The site on this peptidyl-prolyl cis-trans isomerase from an Acidobacteriota bacterium posed a mixed chemical problem. Formed largely by loops, it placed prolines, leucines and aromatic rings beside acidic and basic side chains, so a binder had to cover nonpolar surface without stranding charges. All complexes described here were modelled, and all binding outcomes were predicted from those models rather than measured.

Target sequence: MTALAQFGAADAAETLKTALADKDWAVRLAAARLSDKVEGAGGTRALAIRPAPGTPIVPYETPDLIAPSYSPHAFLETAKGTIEIELAVLDAPQTTQSFMALARKGFFNGLQFHRVVPNFVIQDGDPRGDGEGGPGYTIRDELNDLPYVRGTVGMALAGPDTGGSQFFITHSPQPHLDAKYTVFGRVVSGMDVVDRMQQWDVIQRVRIWDGKTMQ

Starting binder sequence: RRRSFDSYYSEEERRDYDRAYDRIRRGERPPPPGGDDDPESERNWEEHRRALEGKSRLEKAAWFLERARRR

Here is the predicted structure of the unmutated complex.
Amino acid sequence: MTALAQFGAADAAETLKTALADKDWAVRLAAARLSDKVEGAGGTRALAIRPAPGTPIVPYETPDLIAPSYSPHAFLETAKGTIEIELAVLDAPQTTQSFMALARKGFFNGLQFHRVVPNFVIQDGDPRGDGEGGPGYTIRDELNDLPYVRGTVGMALAGPDTGGSQFFITHSPQPHLDAKYTVFGRVVSGMDVVDRMQQWDVIQRVRIWDGKTMQ
Amino acid sequence: RRRSFDSYYSEEERRDYDRAYDRIRRGERPPPPGGDDDPESERNWEEHRRALEGKSRLEKAAWFLERARRR
């Protein structure tokens, strides 16, 4: 595994696709650490790896989204119900790693939907509650080609490469956002809850399901 | 730009997205997105478009990870 990370980006990408879906979490962890070395991301990708058994990802010759049984899910628990989000870990690797790390340490606990715009988005993740807060670091943009359909989860920005902890969920399709805000997830259950959220409603906690363990 | 949908999106989701896309093409003003037309944002979008064109999902992931390392 280590020697393969010393090849070019295209070779590394193919090898990492296979290793990131390995059933052995230690292989997945090694692949994530090698990916971090190639990108210089400081090991943040490896923080998302859990000791749950992985399932093989779809081979690169049939490219599509990673099969749902591989993708971790986030459960945003609120007094109005739970919003279940499938995280796009391959399409937004650093953004999803950061989101899961923040969720696991309770960063979102008690934060409010400080911005709710009818027929557009609900937005949360600001520990200040005023649109200016973040987690004390930024994440570079991962402007993938996932479309902004209803229930798409995106990273809020204040200019290029300013993503932090604030995220939004679309009420309805917003194609003018495509490739301008990192998409890192989609709601797979609880859109009725999303539709009912109002300003200042609270995220009680965010739990991460990795295919075996809820955290 | 219209996106290609895969089997993960229902027909209803595709049609709903297409209707919204067509409204924007006809010049309907979308809600404020938080982004803008400033040259820095436009350079960032163009950089991504050029770099990602033709790449597989894993190659795109590798590029994102490499991009993070260079800053």

The 71-residue minibinder had three helices, with a long loop between the first two. Each variant was made from the best design so far, called the reference, and compared with it.

Variant 1 combined P31->I, F64->I and E66->F. In the long loop, P31 had touched target F120 and made a backbone hydrogen bond to target H176. In helix 3, F64 had rested on target P93, E142, L143 and N144, while E66 had no lasting contact. Relative to the reference, the edits made the predicted interaction much weaker, and they were dropped. The pose shifted, I31 lost the hydrogen bond, I64 no longer reached L143 or N144, and F66 found no partner. Either loss could have contributed.

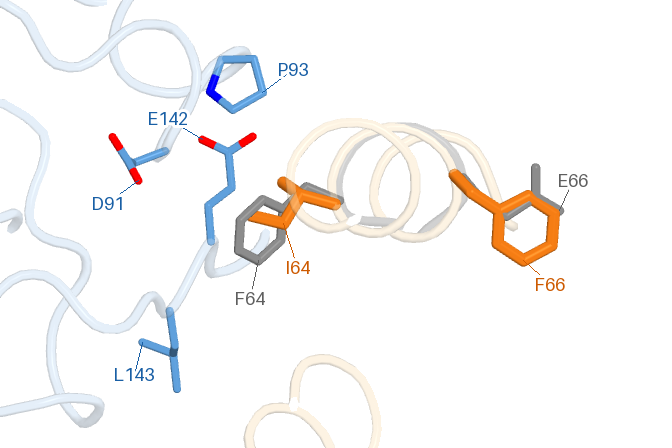
F64->I and E66->F near target D91, P93, E142 and L143, with the old binder laid onto the new pose; in close-ups, old side chains are gray, new ones orange and target residues blue. In every panel, a dashed line is a polar contact in that particular model; the description keeps to bonds found in a majority of the models.

Variant 2 carried E13->D, P33->E and R67->Y. E13 in helix 1 had formed a salt bridge with target R186, and loop residue P33 had grazed target H176 and Y181. R67 in helix 3 had bonded to target D141 and D161 but lay against the like-charged target R140. Predicted affinity increased, and this variant became the reference. D13 gave up the salt bridge, E33 reached target F120, and Y67 hydrogen-bonded to both R140 and D161. Relief of charge repulsion was a plausible cause, although no edit was isolated.

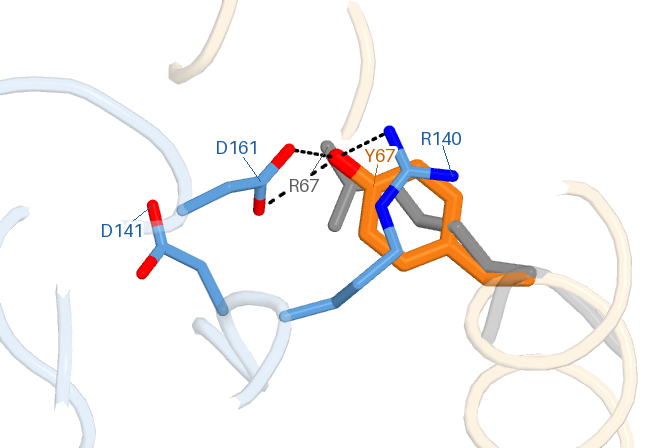
R67->Y with target R140, D141 and D161.

Variant 3 introduced D36->M, N44->V and A68->Y. Loop residue D36 had brushed target Y181, N44 in helix 2 had hydrogen-bonded to target D141 and touched P160, and A68 in helix 3 had met target Q94. The combination seemed unfavorable to predicted binding and was set aside. In a shifted pose, M36 and Y68 covered more of the target, but V44 could not bond to D141, and binder Y67 lost its bond to target D161. The added packing apparently did not repay the polar losses.

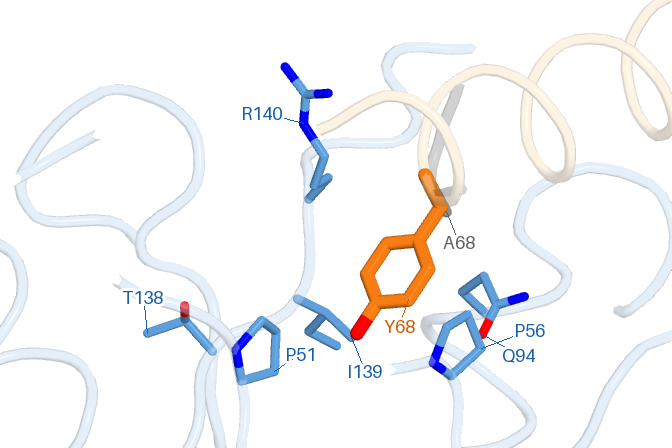
A68->Y with target P51, P56, Q94, T138, I139 and R140, the old binder laid onto the new pose.

Variant 4 made L58->F, Y67->A and R71->L. L58 in helix 3 had lightly touched target L90, Y67 had bonded to target R140 and D161, and the terminal R71 had lain against R140. These edits made the modelled interaction much weaker and were discarded. The pose moved, with F58 on L90 and L71 on target P51 and R140, while A67 retained only a faint contact with R140. Removal of the tyrosine's ring and hydrogen bonds was the likeliest cost.

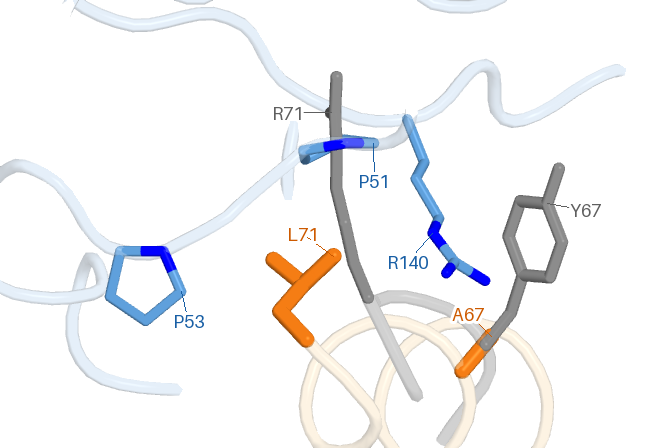
R71->L and Y67->A with target P51, P53 and R140, the old binder laid onto the new pose.

Variant 5 comprised R3->K, Y8->L and R57->Y. In the N-terminal loop, R3 had touched target P147 and paired with D178, and Y8 had hydrogen-bonded to target E86 and R186. R57 in helix 3 had touched target L90 and paired with D91. Expected affinity decreased, leaving the reference unchanged. K3 made no persistent contact, L8 kept only a backbone bond to R186, and Y57 exchanged the salt bridge for a hydrogen bond. Each edit removed a polar interaction that may have mattered.

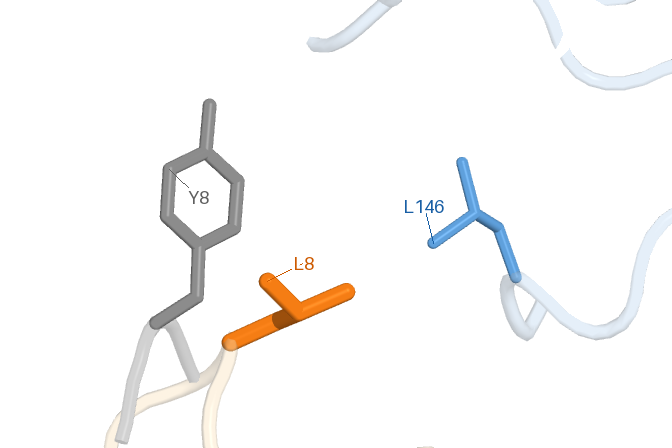
Y8->L beside target L146, the old binder laid onto the new pose.

Variant 6 held one edit, G35->L, at a long-loop position with no stable target contact. It appeared favorable to predicted binding and entered the reference. L35 settled on target L157 and Y181, binder E33 gained a hydrogen bond to Y181, and binder P31 recovered its backbone bond to target H176. The leucine probably covered unused nonpolar surface and steadied the loop.

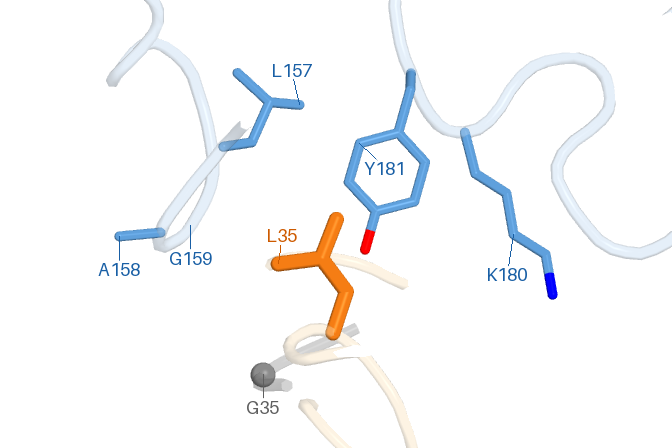
G35->L with target L157, A158, G159, K180 and Y181.

Variant 7 combined R3->V, D13->L and Y17->L. R3 had paired with target D178, and D13 had skimmed target V149. Y17 in helix 1 had spanned target P147, Y148, V149, P173 and P175 and hydrogen-bonded to D178. The predicted interaction became much weaker, and none of the edits was kept. The pose changed, V3 moved to target E86, and both leucines touched only V149. Loss of the broad tyrosine contact and of the bonds to D178 probably explained the drop.

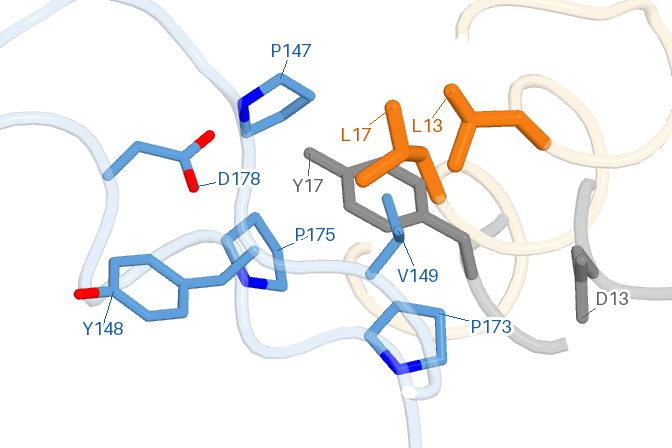
Y17->L and D13->L with target P147, Y148, V149, P173, P175 and D178.

Variant 8 tested A68->Y alone, replacing the alanine against target Q94. Computed affinity decreased, so alanine stayed. Y68 added contact with target R140, but binder F64 lost target L143, and binder Y67 lost its bond to target D161, as in variant 3. The bulky ring seemed to disturb its neighbors on helix 3.

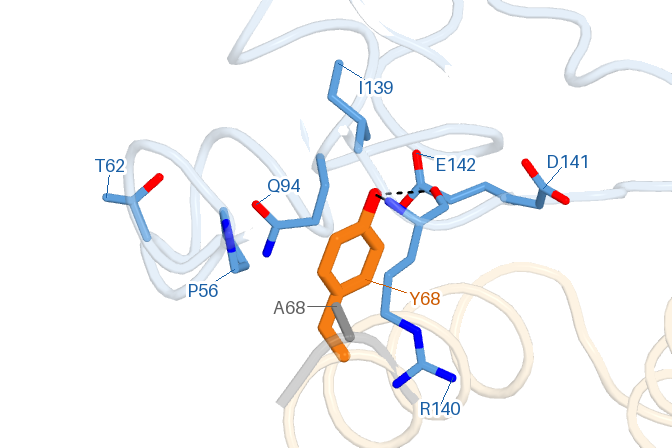
A68->Y with target P56, T62, Q94, I139, R140, D141 and E142.

Variant 9 made N44->R, where asparagine had bonded to target D141 and touched P160. The edit appeared unfavorable to modelled binding and was dropped. R44 formed salt bridges with target D141 and D161, but binder Y67 lost its bond to D161 and binder W45 left target K180. The arginine may have displaced existing interactions, so complementary charge was not enough.

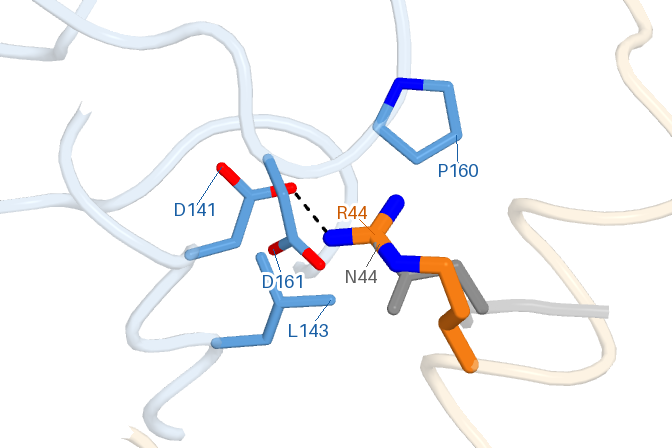
N44->R with target D141, L143, P160 and D161.

Variant 10 carried I24->V, R57->Y and R69->P. I24 in helix 1 had contacted target P175 and H176, R57 had paired with target D91, and R69 in helix 3 had touched target T62 and paired with D64. The edits made the predicted interaction much weaker and were not retained. V24 kept its partners, Y57 again replaced a salt bridge with a hydrogen bond, and P69 lost both former contacts. Proline may have distorted the helix end, since the pose shifted and binder Y67 lost a bond to target R140.

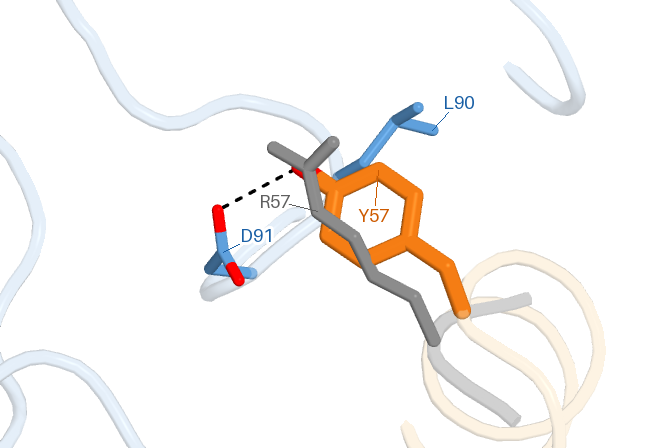
R57->Y with target L90 and D91.

Variant 11 applied F64->D to the ring lying on target P93, E142, L143 and N144. Predicted affinity decreased sharply, and F64 was kept. The variant could not be placed reliably on the target, so its contacts were unknown. Aspartate presumably removed nonpolar packing while bringing negative charge to an acidic stretch, a reading consistent with the reduced coverage by isoleucine in variant 1.

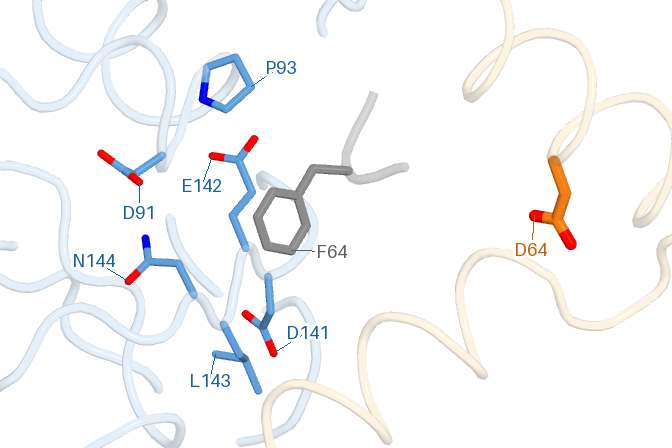
F64->D with target D91, P93, D141, E142, L143 and N144, the variant laid onto the earlier design's pose.

Variant 12 introduced Y8->H, Y9->F and D38->I, all in loops. Y8 had engaged target E86 and R186, Y9 had lain on target P147 and V149, and D38 had grazed target G159 and P160. The set seemed strongly unfavorable to predicted binding and was discarded. H8 lost E86, F9 kept its partners, and I38 reached target L157, A158 and G159. Binder P31 left target F120 and H176, so a rearranged long loop may have added to the cost.

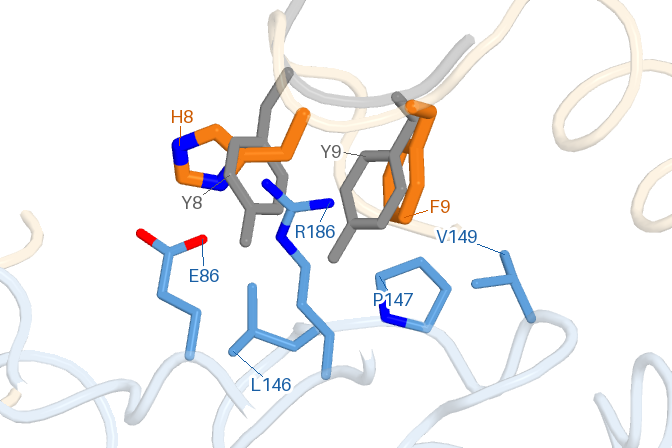
Y9->F and Y8->H with target E86, L146, P147, V149 and R186.

Variant 13 made only P31->L, at the proline contacting target F120 and H176. The edit made the computed interaction weaker, and proline remained. L31 preserved both contacts, which therefore did not explain the result. Proline's rigidity may have helped shape the loop, as would also fit variant 1.

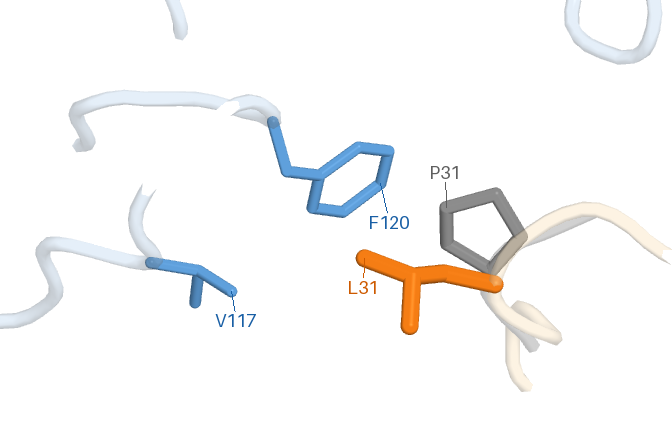
P31->L with target V117 and F120, the old binder laid onto the new pose.

Variant 14 tested D16->E in helix 1, where aspartate had touched target P173. Predicted affinity was maintained, and the reference stood. E16 made the same contact, suggesting that the extra length offered little.

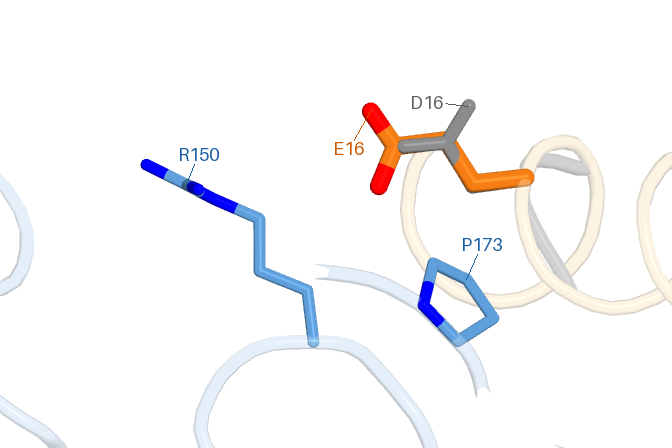
D16->E with target R150 and P173.

Variant 15 made L58->V, at a leucine that touched target L65 in the current reference. It seemed inconsequential for modelled binding and was not adopted. V58 met target R33 instead, and such changeable partners suggested a peripheral position.

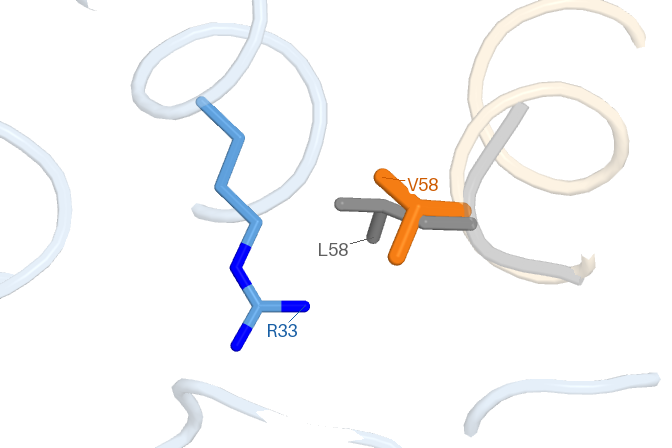
L58->V with target R33, the old binder laid onto the new pose.

Variant 16 combined Y9->H, E40->P and R57->K. Y9 had rested on target P147 and V149, E40 in helix 2 on target P160, and R57 on target L90 while pairing with D91. The edits made the predicted interaction weaker and were dropped. H9 kept its partners, P40 moved to target K180, and K57 held the salt bridge but lost L90. Binder E33 also left target Y181, so the cost may have been spread over several sites.

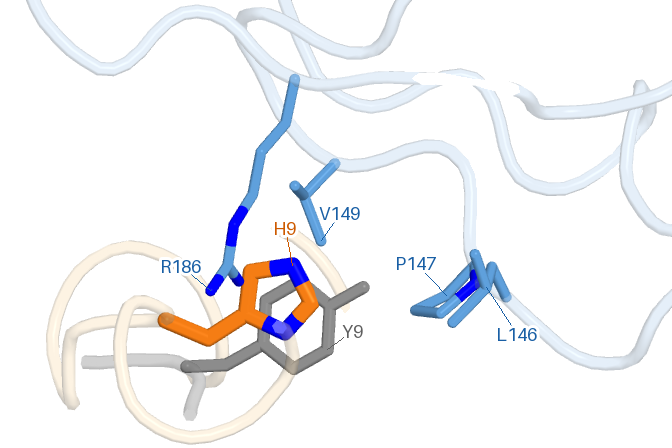
Y9->H with target L146, P147, V149 and R186.

Variant 17 carried D16->H, E33->M and D36->E. D16 had touched target P173, E33 had contacted target L177 and hydrogen-bonded to Y181, and D36 had no lasting partner. Predicted affinity increased, and the variant became the reference. H16 stayed on P173 and E36 remained free, while M33 nestled among target F120, F168, L177 and Y181. Binder L35 and W45 gained hydrogen bonds involving target Y181 and K180, respectively. Methionine likely suited this hydrophobic pocket better than a carboxylate, although it was not tested alone.

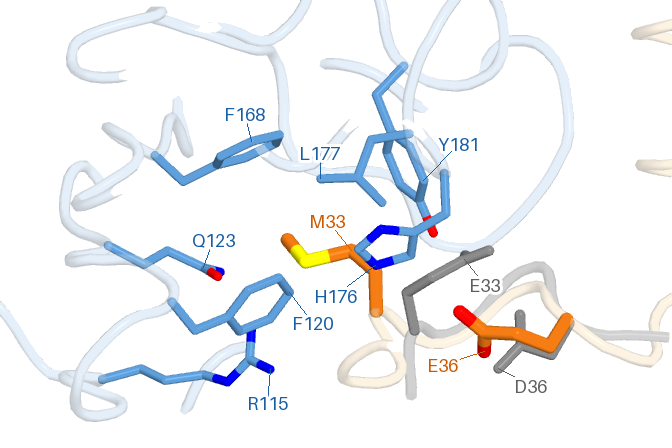
E33->M and D36->E with target R115, F120, Q123, F168, H176, L177 and Y181.

Variant 17 was the best design overall, with a confidently modelled interface and predicted binding far better than at the start. It differed from the starting binder by E13->D, D16->H, P33->M, G35->L, D36->E and R67->Y.

Final binder sequence: RRRSFDSYYSEEDRRHYDRAYDRIRRGERPPPMGLEDDPESERNWEEHRRALEGKSRLEKAAWFLEYARRR

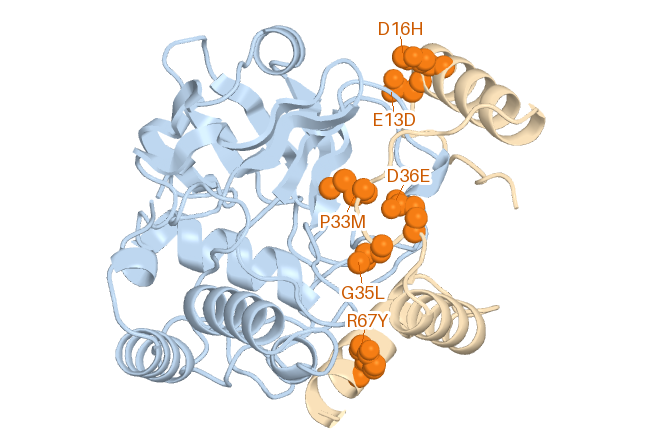
The whole final complex, with the target pale blue, the binder pale orange and side chains that differ from the start as orange spheres.

The predictions favored a binder whose long loop placed hydrophobic side chains at 33 and 35 against target F120, L157, F168, L177 and Y181, supported by proline at 31. On helix 3 they favored phenylalanine at 64 over target P93 and L143, a neutral, hydrogen-bonding tyrosine at 67 between target R140 and D161, and a small residue at 68. Asparagine at 44 was preferred opposite target D141. Binder Y17 across the target's proline-rich surface, Y8 at target E86, and R3 and R57 at target D178 and D91 also appeared worth keeping. Of these preferences, only those at 31, 35, 44, 64 and 68 were supported by single edits, while positions 16 and 58 tolerated conservative changes. The predictions argued against an acid at 64, bulk at 68, arginine at 44, and probably proline in the helices or any new contact gained at the expense of the bonds made by binder Y67.